Client: What surface does this nanobody cover on its target, a helix-turn-helix transcriptional regulator from Priestia?

Target: MMNKTKKLYSYKRNEKLIQARKGRELTQKQTAAIFGTSRQYICQIERGERRPGPEFAEKLAKFFAMSVQDLR

Starting nanobody: EVQLVESGGGLVQPGGSLRLSCAASGVTDDDFLGGWFRQAPGKGREFVATHLGFSGSGRTNYADSVKGRFTISRDNAGNSVYLQMNSLRAEDTAVYYCLFDARSSSSSRGRELYWGQGTQVTVSS

Co-folded model of the target and the binder:
């Protein structure tokens, strides 16, 4: 259990993205709604479990004043 | 300093229409994201619509509760965003806030998210 759970939680959180969103005082749900996506997808991106595709990465980078490399 | 001026709110009968306008001053970016949120008494601020700028290919997004009734648009020549509200219902009664994600000369990062002061929309017979 512990070893399997530890592997499942080894993804690196995107702390830059999380802090950028909180600095805008937006929830994950509000962020998702702004871009027409799901809260779950935003959560997965922030947890490092998924990478946004190139087009969405550009939109997020522009909105949050981040580099695309910080998101992919 | 960036200022957002909302207008077009008011009292309207159910089934009626209103057009909200939001004009930004102090922004230096013609590729802005514009949008609308609303807040009814006793509730949290709710997403209504967004218009993604050039980086968003001009795509629009709507809350399910307003799809087919509300249309967001922007002024290609100016820094304004609009919300056309048709087939209004009592549950649309709220203070409507515009938002801009735009570049400003007063920000060292270049882009900030700005909120308007709100305009009241009341749908009542």
């Amino acid at each position: 259990m512990m070893n399997k759970t530890k592997k499942l939680y080894s993804y690196k959180r995107n702390e830059k993205l999380i802090q950028a969103r909180k600095g805008r005082e937006l929830t994950q749900k509000q962020t998702a709604a702004i871009f027409g996506t799901s809260r779950q997808y935003i959560c997965q991106i922030e947890r490092g479990e998924r990478r946004p595709g190139p087009e969405f990465a550009e939109k997020l980078a522009k909105f949050f004043a981040m580099s695309v490399q910080d998101l992919r | 300093e960036v200022q957002l001026v909302e207008s077009g709110g008011g009292l309207v009968q159910p089934g009626g229409s209103l057009r909200l306008s939001c004009a930004a001053s102090g922004v230096t970016d013609d590729d802005f994201l514009g949008g609308w949120f609303r807040q009814a008494p006793g509730k949290g601020r709710e997403f209504v619509a967004t218009h993604l700028g050039f980086s968003g290919s001009g795509r629009t997004n709507y809350a399910d509760s307003v799809k087919g009734r509300f249309t967001i648009s922007r002024d290609n020549a100016g820094n304004s965003v609009y919300l056309q509200m048709n087939s209004l219902r009592a549950e649309d009664t709220a203070v409507y806030y515009c938002l801009f994600d735009a570049r400003s000369s007063s920000s060292s990062r270049g882009r900030e998210l700005y909120w308007g002061q709100g305009t009241q929309v009341t749908v009542s017979s």

Consultant: It covers a hydrophobic patch formed by the target's Ile34, Phe35 and Phe63, bordered by positively charged Arg24, Lys59 and Lys62. Both chains are numbered sequentially, without antibody conventions. All structures and binding effects here are predictions from modelled interfaces, not measurements.

Client: The first round puts isoleucine in place of Leu52, a CDR2 residue resting against the target's Lys59. What happens?

Consultant: It ranks lower. Ile52 meets the target's Phe35, and the binder's Phe32 reaches Lys59 and Lys62. However, Lys62 loses its salt bridge with the binder's Asp31 and its hydrogen bond with Ser55, which may outweigh the new packing.

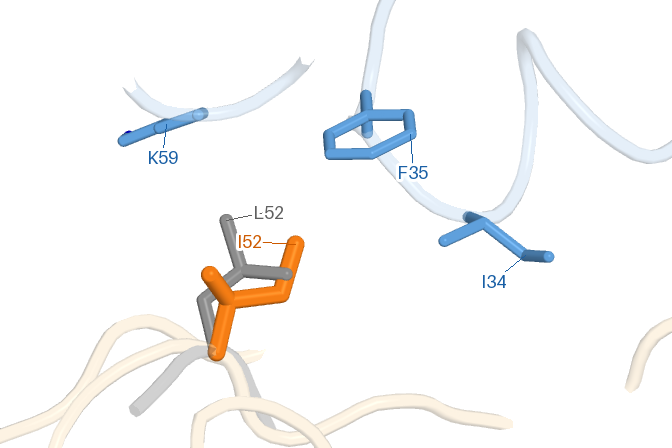
Isoleucine in place of Leu52 near the target's Ile34, Phe35 and Lys59, with the old side chain gray, the new orange and the target blue. Dashes in these pictures mark polar contacts in a single prediction; the text counts only contacts that most of the models share.

Client: What about tyrosine in place of Arg111 and glutamine in place of Glu112? In CDR3, the arginine lies against the target's Lys62 despite their like charges, and the glutamate grazes Arg24.

Consultant: The pair ranks far lower, with no reliable binding arrangement. The effects of the two mutations cannot be separated.

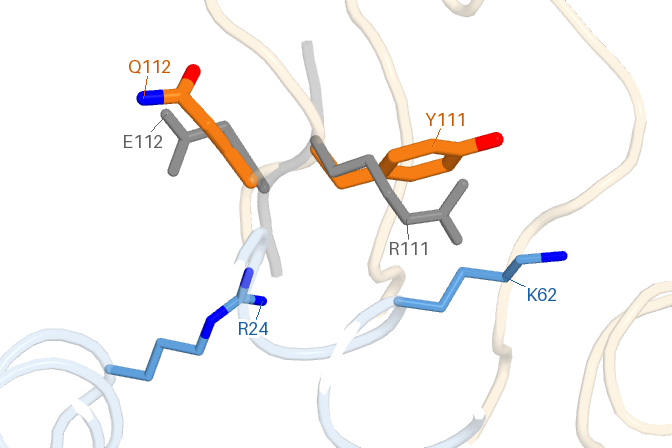
Tyrosine in place of Arg111 and glutamine in place of Glu112, with the target's Arg24 and Lys62.

Client: And leucine in place of Arg111, with serine in place of Asp29, which has no lasting target contact?

Consultant: That also ranks far lower, and its placement is uncertain. Removing the apparent repulsion with the target's Lys62 brings no evident benefit, though the serine could contribute to the drop.

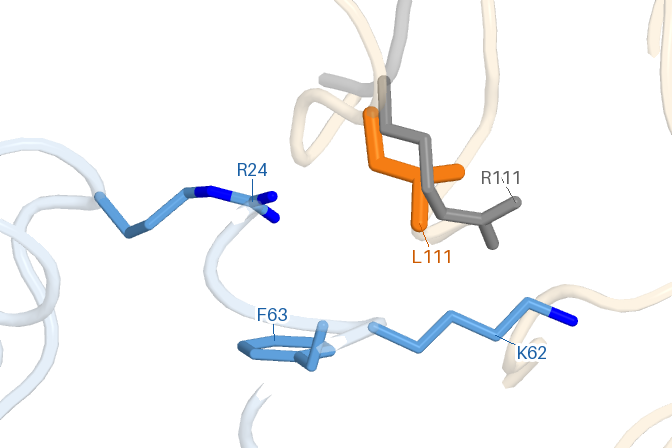
Leucine in place of Arg111, overlaid on the earlier pose, with the target's Arg24, Lys62 and Phe63.

Client: Suppose we put lysine in place of Arg111 and phenylalanine in place of Thr50. The threonine packs against the target's Ile34 and hydrogen-bonds to its backbone.

Consultant: The design ranks lower and docks differently. Phe50 touches the target's Leu26, Gln30 and Ile34, while Lys111 makes a backbone hydrogen bond with Lys29. Phenylalanine lacks threonine's hydroxyl, but either mutation could drive the shift.

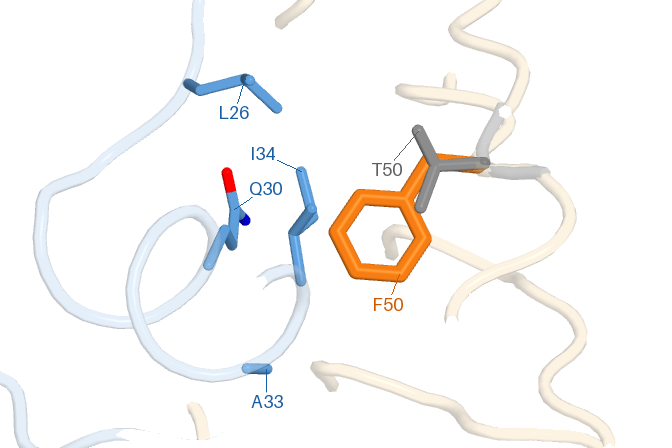
Phenylalanine in place of Thr50, with the old binder overlaid on the new pose, near the target's Leu26, Gln30, Ala33 and Ile34.

Client: How about isoleucine in place of Leu33, which contacts the target's Ile34 and Phe63 from CDR1, and phenylalanine in place of Leu52, beside Lys59?

Consultant: They rank lower, without a dependable pose. Both remain hydrophobic, so shape may be the difficulty, at either position.

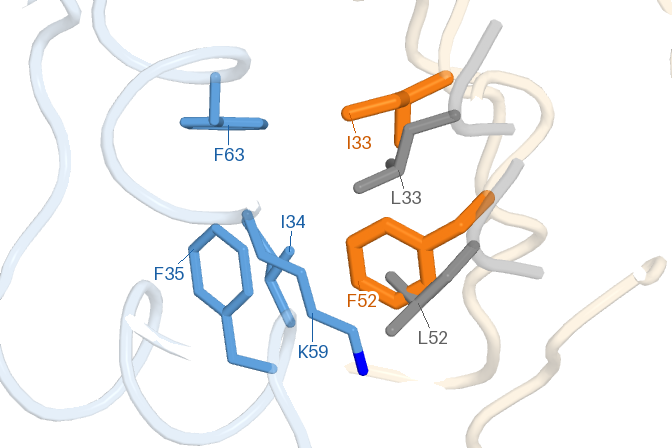
Isoleucine in place of Leu33 and phenylalanine in place of Leu52, with the target's Ile34, Phe35, Lys59 and Phe63.

Client: What does lysine in place of Gly56 do? The glycine only brushes the target's Lys59.

Consultant: It ranks lower. The new lysine finds no steady partner, and the binder's Ser55 loses its hydrogen bond to Lys62. The loop may need glycine's flexibility, or the added charge may suit this positive surface poorly.

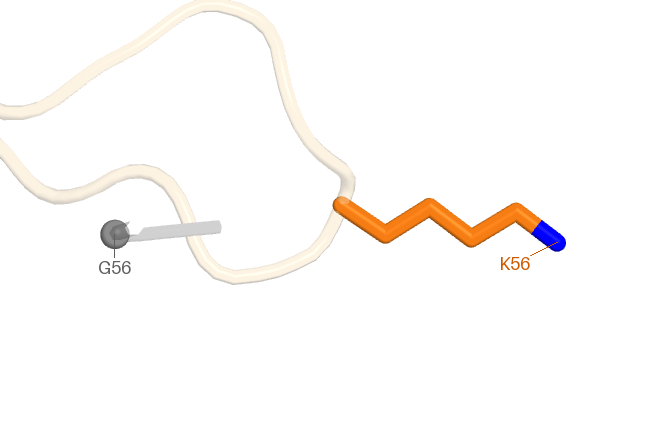
Lysine in place of Gly56, with the old binder overlaid on the new pose and no target residue close enough to draw.

Client: And asparagine in place of Ser57, which makes no consistent contact?

Consultant: This ranks higher and becomes the incumbent. Asn57 hydrogen-bonds to the target's Glu55, plausibly because its amide reaches farther than serine's hydroxyl. The binder's framework Arg45 also gains a hydrogen bond to the backbone of Glu25.

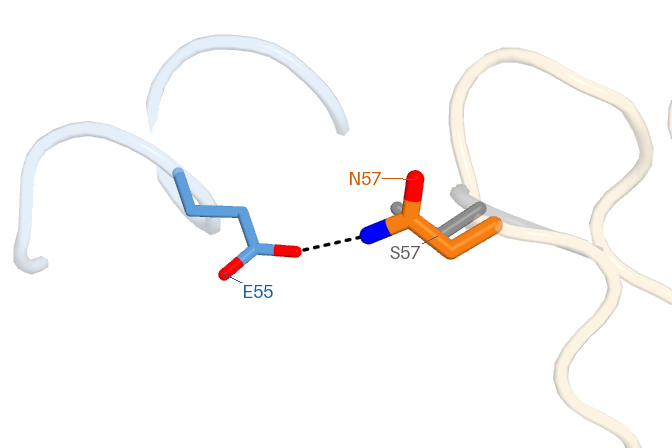
Asparagine in place of Ser57, with the target's Glu55.

Client: Now take isoleucine in place of Leu52 with tyrosine in place of Phe54. In the incumbent, the leucine skims the target's Ile34 and Phe35, and the phenylalanine has no stable contact.

Consultant: Together they rank higher, and both are carried forward. Ile52 packs against the target's Phe35, and Tyr54 against Lys59, Lys62 and Phe63. A ring suits both phenylalanine and the hydrocarbon stems of lysines. That may offset losing the binder's Asp31 backbone bond to Lys62 and Leu113's contact with Leu26. Isoleucine alone ranks lower in the starting design, so it may depend on Tyr54 or Asn57, but tyrosine is never tried alone.

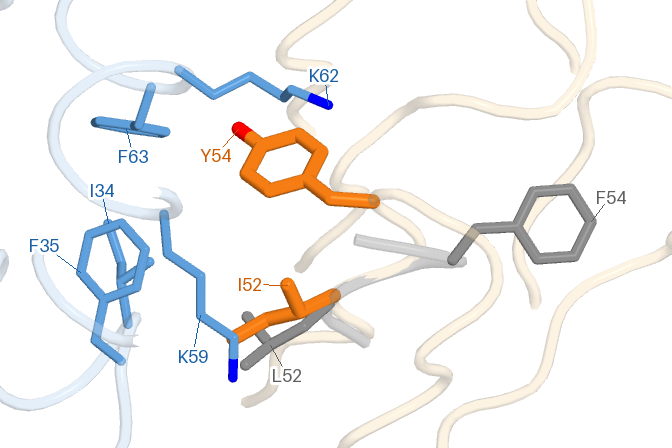
Isoleucine in place of Leu52 and tyrosine in place of Phe54, with the target's Ile34, Phe35, Lys59, Lys62 and Phe63.

Client: Would aspartate in place of Arg111 help, given the arginine's contact with the target's Lys62?

Consultant: It ranks far lower than the incumbent, with no trustworthy pose. Opposite charges look attractive, but arginine may provide reach, packing or loop support that short aspartate cannot.

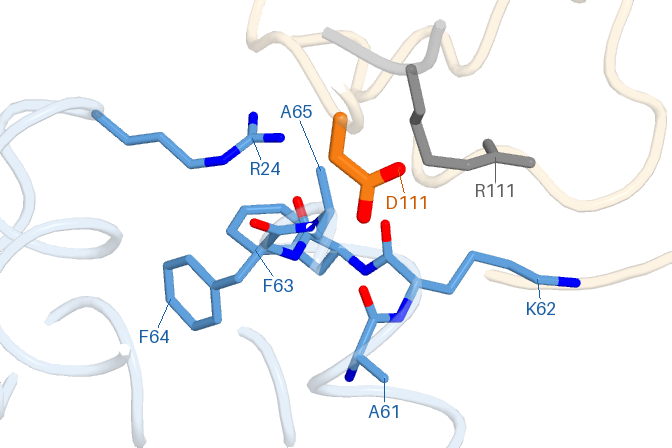
Aspartate in place of Arg111, overlaid on the earlier pose, with the target's Arg24 and Ala61 through Ala65.

Client: What about valine in place of Ile52, which touches the target's Phe35, and histidine in place of Tyr54, which touches Lys59, Lys62 and Phe63?

Consultant: The result ranks far lower, and no convincing complex emerges. Both replacements are smaller and may leave the patch underfilled, though neither can be singled out.

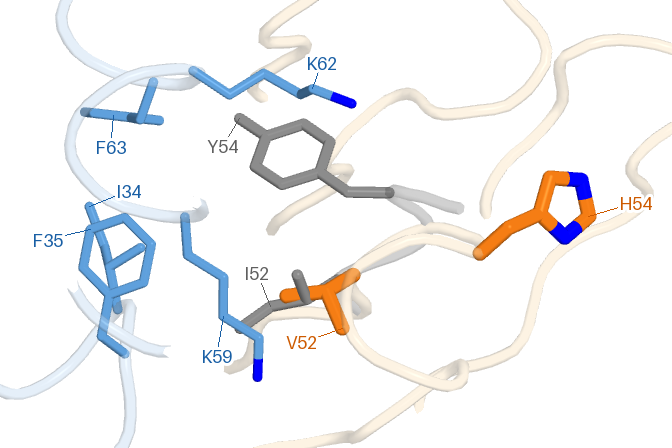
Valine in place of Ile52 and histidine in place of Tyr54, overlaid on the earlier pose, with the target's Ile34, Phe35, Lys59, Lys62 and Phe63.

Client: Consider asparagine in place of Asp101. This CDR3 aspartate forms a salt bridge with the target's Arg24 and packs against Phe63.

Consultant: Asparagine ranks higher and joins the incumbent. It gives up the salt bridge but keeps the packing and hydrogen-bonds to Phe63's backbone, while the binder's Leu113 regains Leu26. A neutral hydrogen-bond donor of similar size probably suits this hydrophobic edge better.

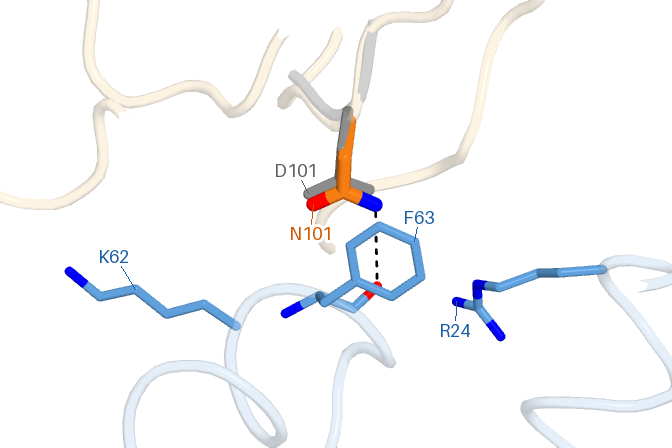
Asparagine in place of Asp101, with the target's Arg24, Lys62 and Phe63.

Client: And tyrosine in place of Leu33, which sits on the target's Ile34 and Phe63?

Consultant: That ranks far lower. Tyr33 contacts Phe35 and Phe63, and the binder's Arg111 gains a backbone hydrogen bond with Arg24. But the binder's Phe47, Ile52 and Tyr54 lose their respective contacts with Ile34, Lys59 and Phe63, suggesting that the ring pushes its neighbors away.

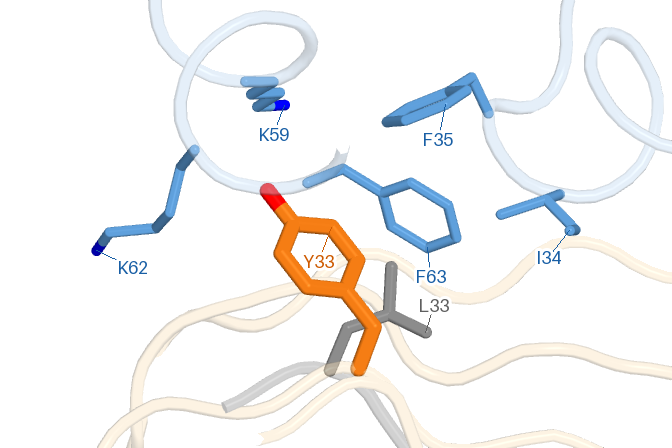
Tyrosine in place of Leu33, with the target's Ile34, Phe35, Lys59, Lys62 and Phe63.

Client: How do asparagine in place of Asp31 and isoleucine in place of Arg111 fare? The aspartate forms a salt bridge with the target's Lys62, which the arginine also touches.

Consultant: They rank far lower, leaving the pose unresolved. Changing both partners of that lysine may undo its hold, but their shares are unknown.

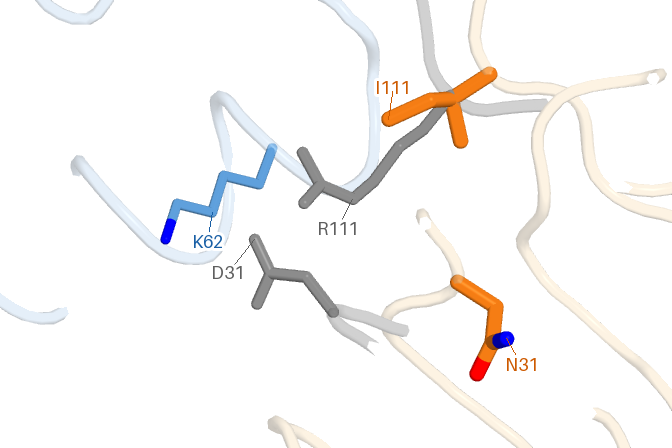
Asparagine in place of Asp31 and isoleucine in place of Arg111, with the target's Lys62.

Client: What of asparagine in place of Thr50, which both packs against and hydrogen-bonds to the target's Ile34?

Consultant: With no credible docking, it ranks far lower. Asparagine can form hydrogen bonds, but threonine's compact pairing of hydroxyl and methyl seems hard to replace.

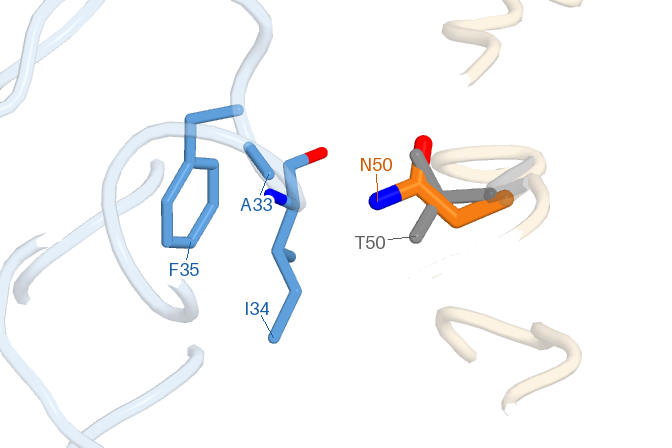
Asparagine in place of Thr50, overlaid on the earlier pose, with the target's Ala33, Ile34 and Phe35.

Client: And glutamine in place of Asn101, which rests on the target's Phe63 and bonds to its backbone?

Consultant: Glutamine ranks far lower. It still packs against Phe63 and bonds to the backbones of Lys62 and Phe63, yet the binder's Leu33, Ile52 and Tyr54 lose Ile34, Lys59 and Phe63 respectively. The extra length likely disturbs the surrounding fit.

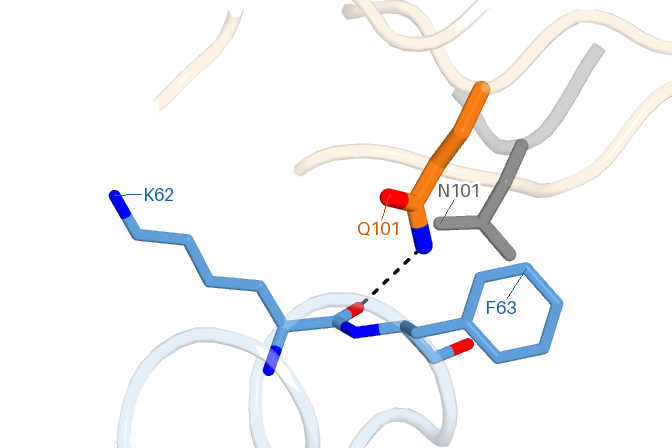
Glutamine in place of Asn101, with the target's Lys62 and Phe63.

Client: What about tyrosine in place of Gly110, which lightly touches the target's Ala65?

Consultant: It ranks about level, so the incumbent stays. Tyr110 packs against Ala65, but the binder loses Asp31's salt bridge with Lys62 and Ile52's contact with Lys59. Gain and losses may cancel.

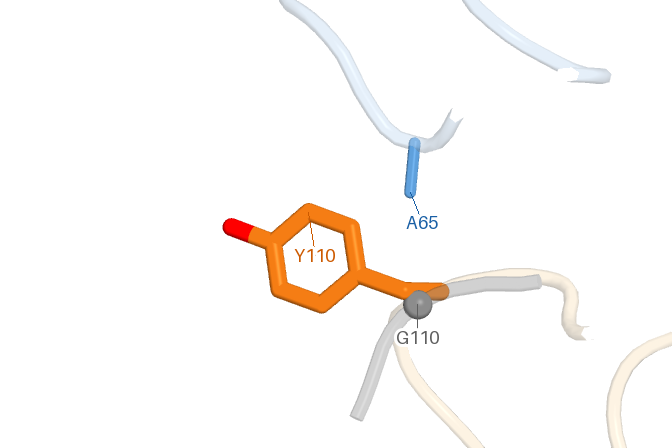
Tyrosine in place of Gly110, with the target's Ala65.

Client: Which design comes out best?

Consultant: The one carrying Ile52, Tyr54, Asn57 and Asn101. It ranks far higher than the start, with a confidently predicted interface, although Asn57's bond to the target's Glu55 is not among its final contacts.

Final nanobody: EVQLVESGGGLVQPGGSLRLSCAASGVTDDDFLGGWFRQAPGKGREFVATHIGYSGNGRTNYADSVKGRFTISRDNAGNSVYLQMNSLRAEDTAVYYCLFNARSSSSSRGRELYWGQGTQVTVSS

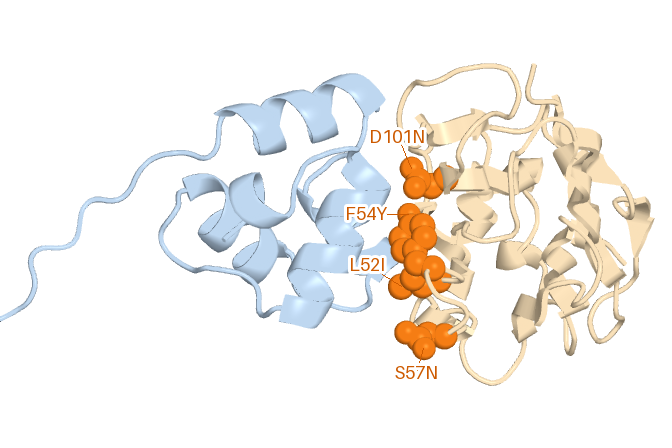
The final complex, with the target pale blue, the binder pale orange and side chains differing from the start as orange spheres.

Client: So what does this target want from a binder?

Consultant: The predictions favor closely fitted hydrophobic cover over the target's Ile34, Phe35 and Phe63. The binder supplies it through Leu33, the Ile52 and Tyr54 pair, Leu113, and framework Phe37 and Phe47. They also favor compact polar groups bonding to target backbone: Thr50 and Asn61 at Ile34, and Asn101 at Phe63. Asparagine is preferred at binder position 57.

Around the target's Lys62, they favor keeping the binder's acidic Asp31, Ser55's hydroxyl and long Arg111. Every design replacing that arginine ranks lower, though only aspartate is tried alone. They disfavor a bulky ring at binder position 33, lysine at 56, extra length at 101, shrinking 52 and 54 together, and choosing residues by charge alone.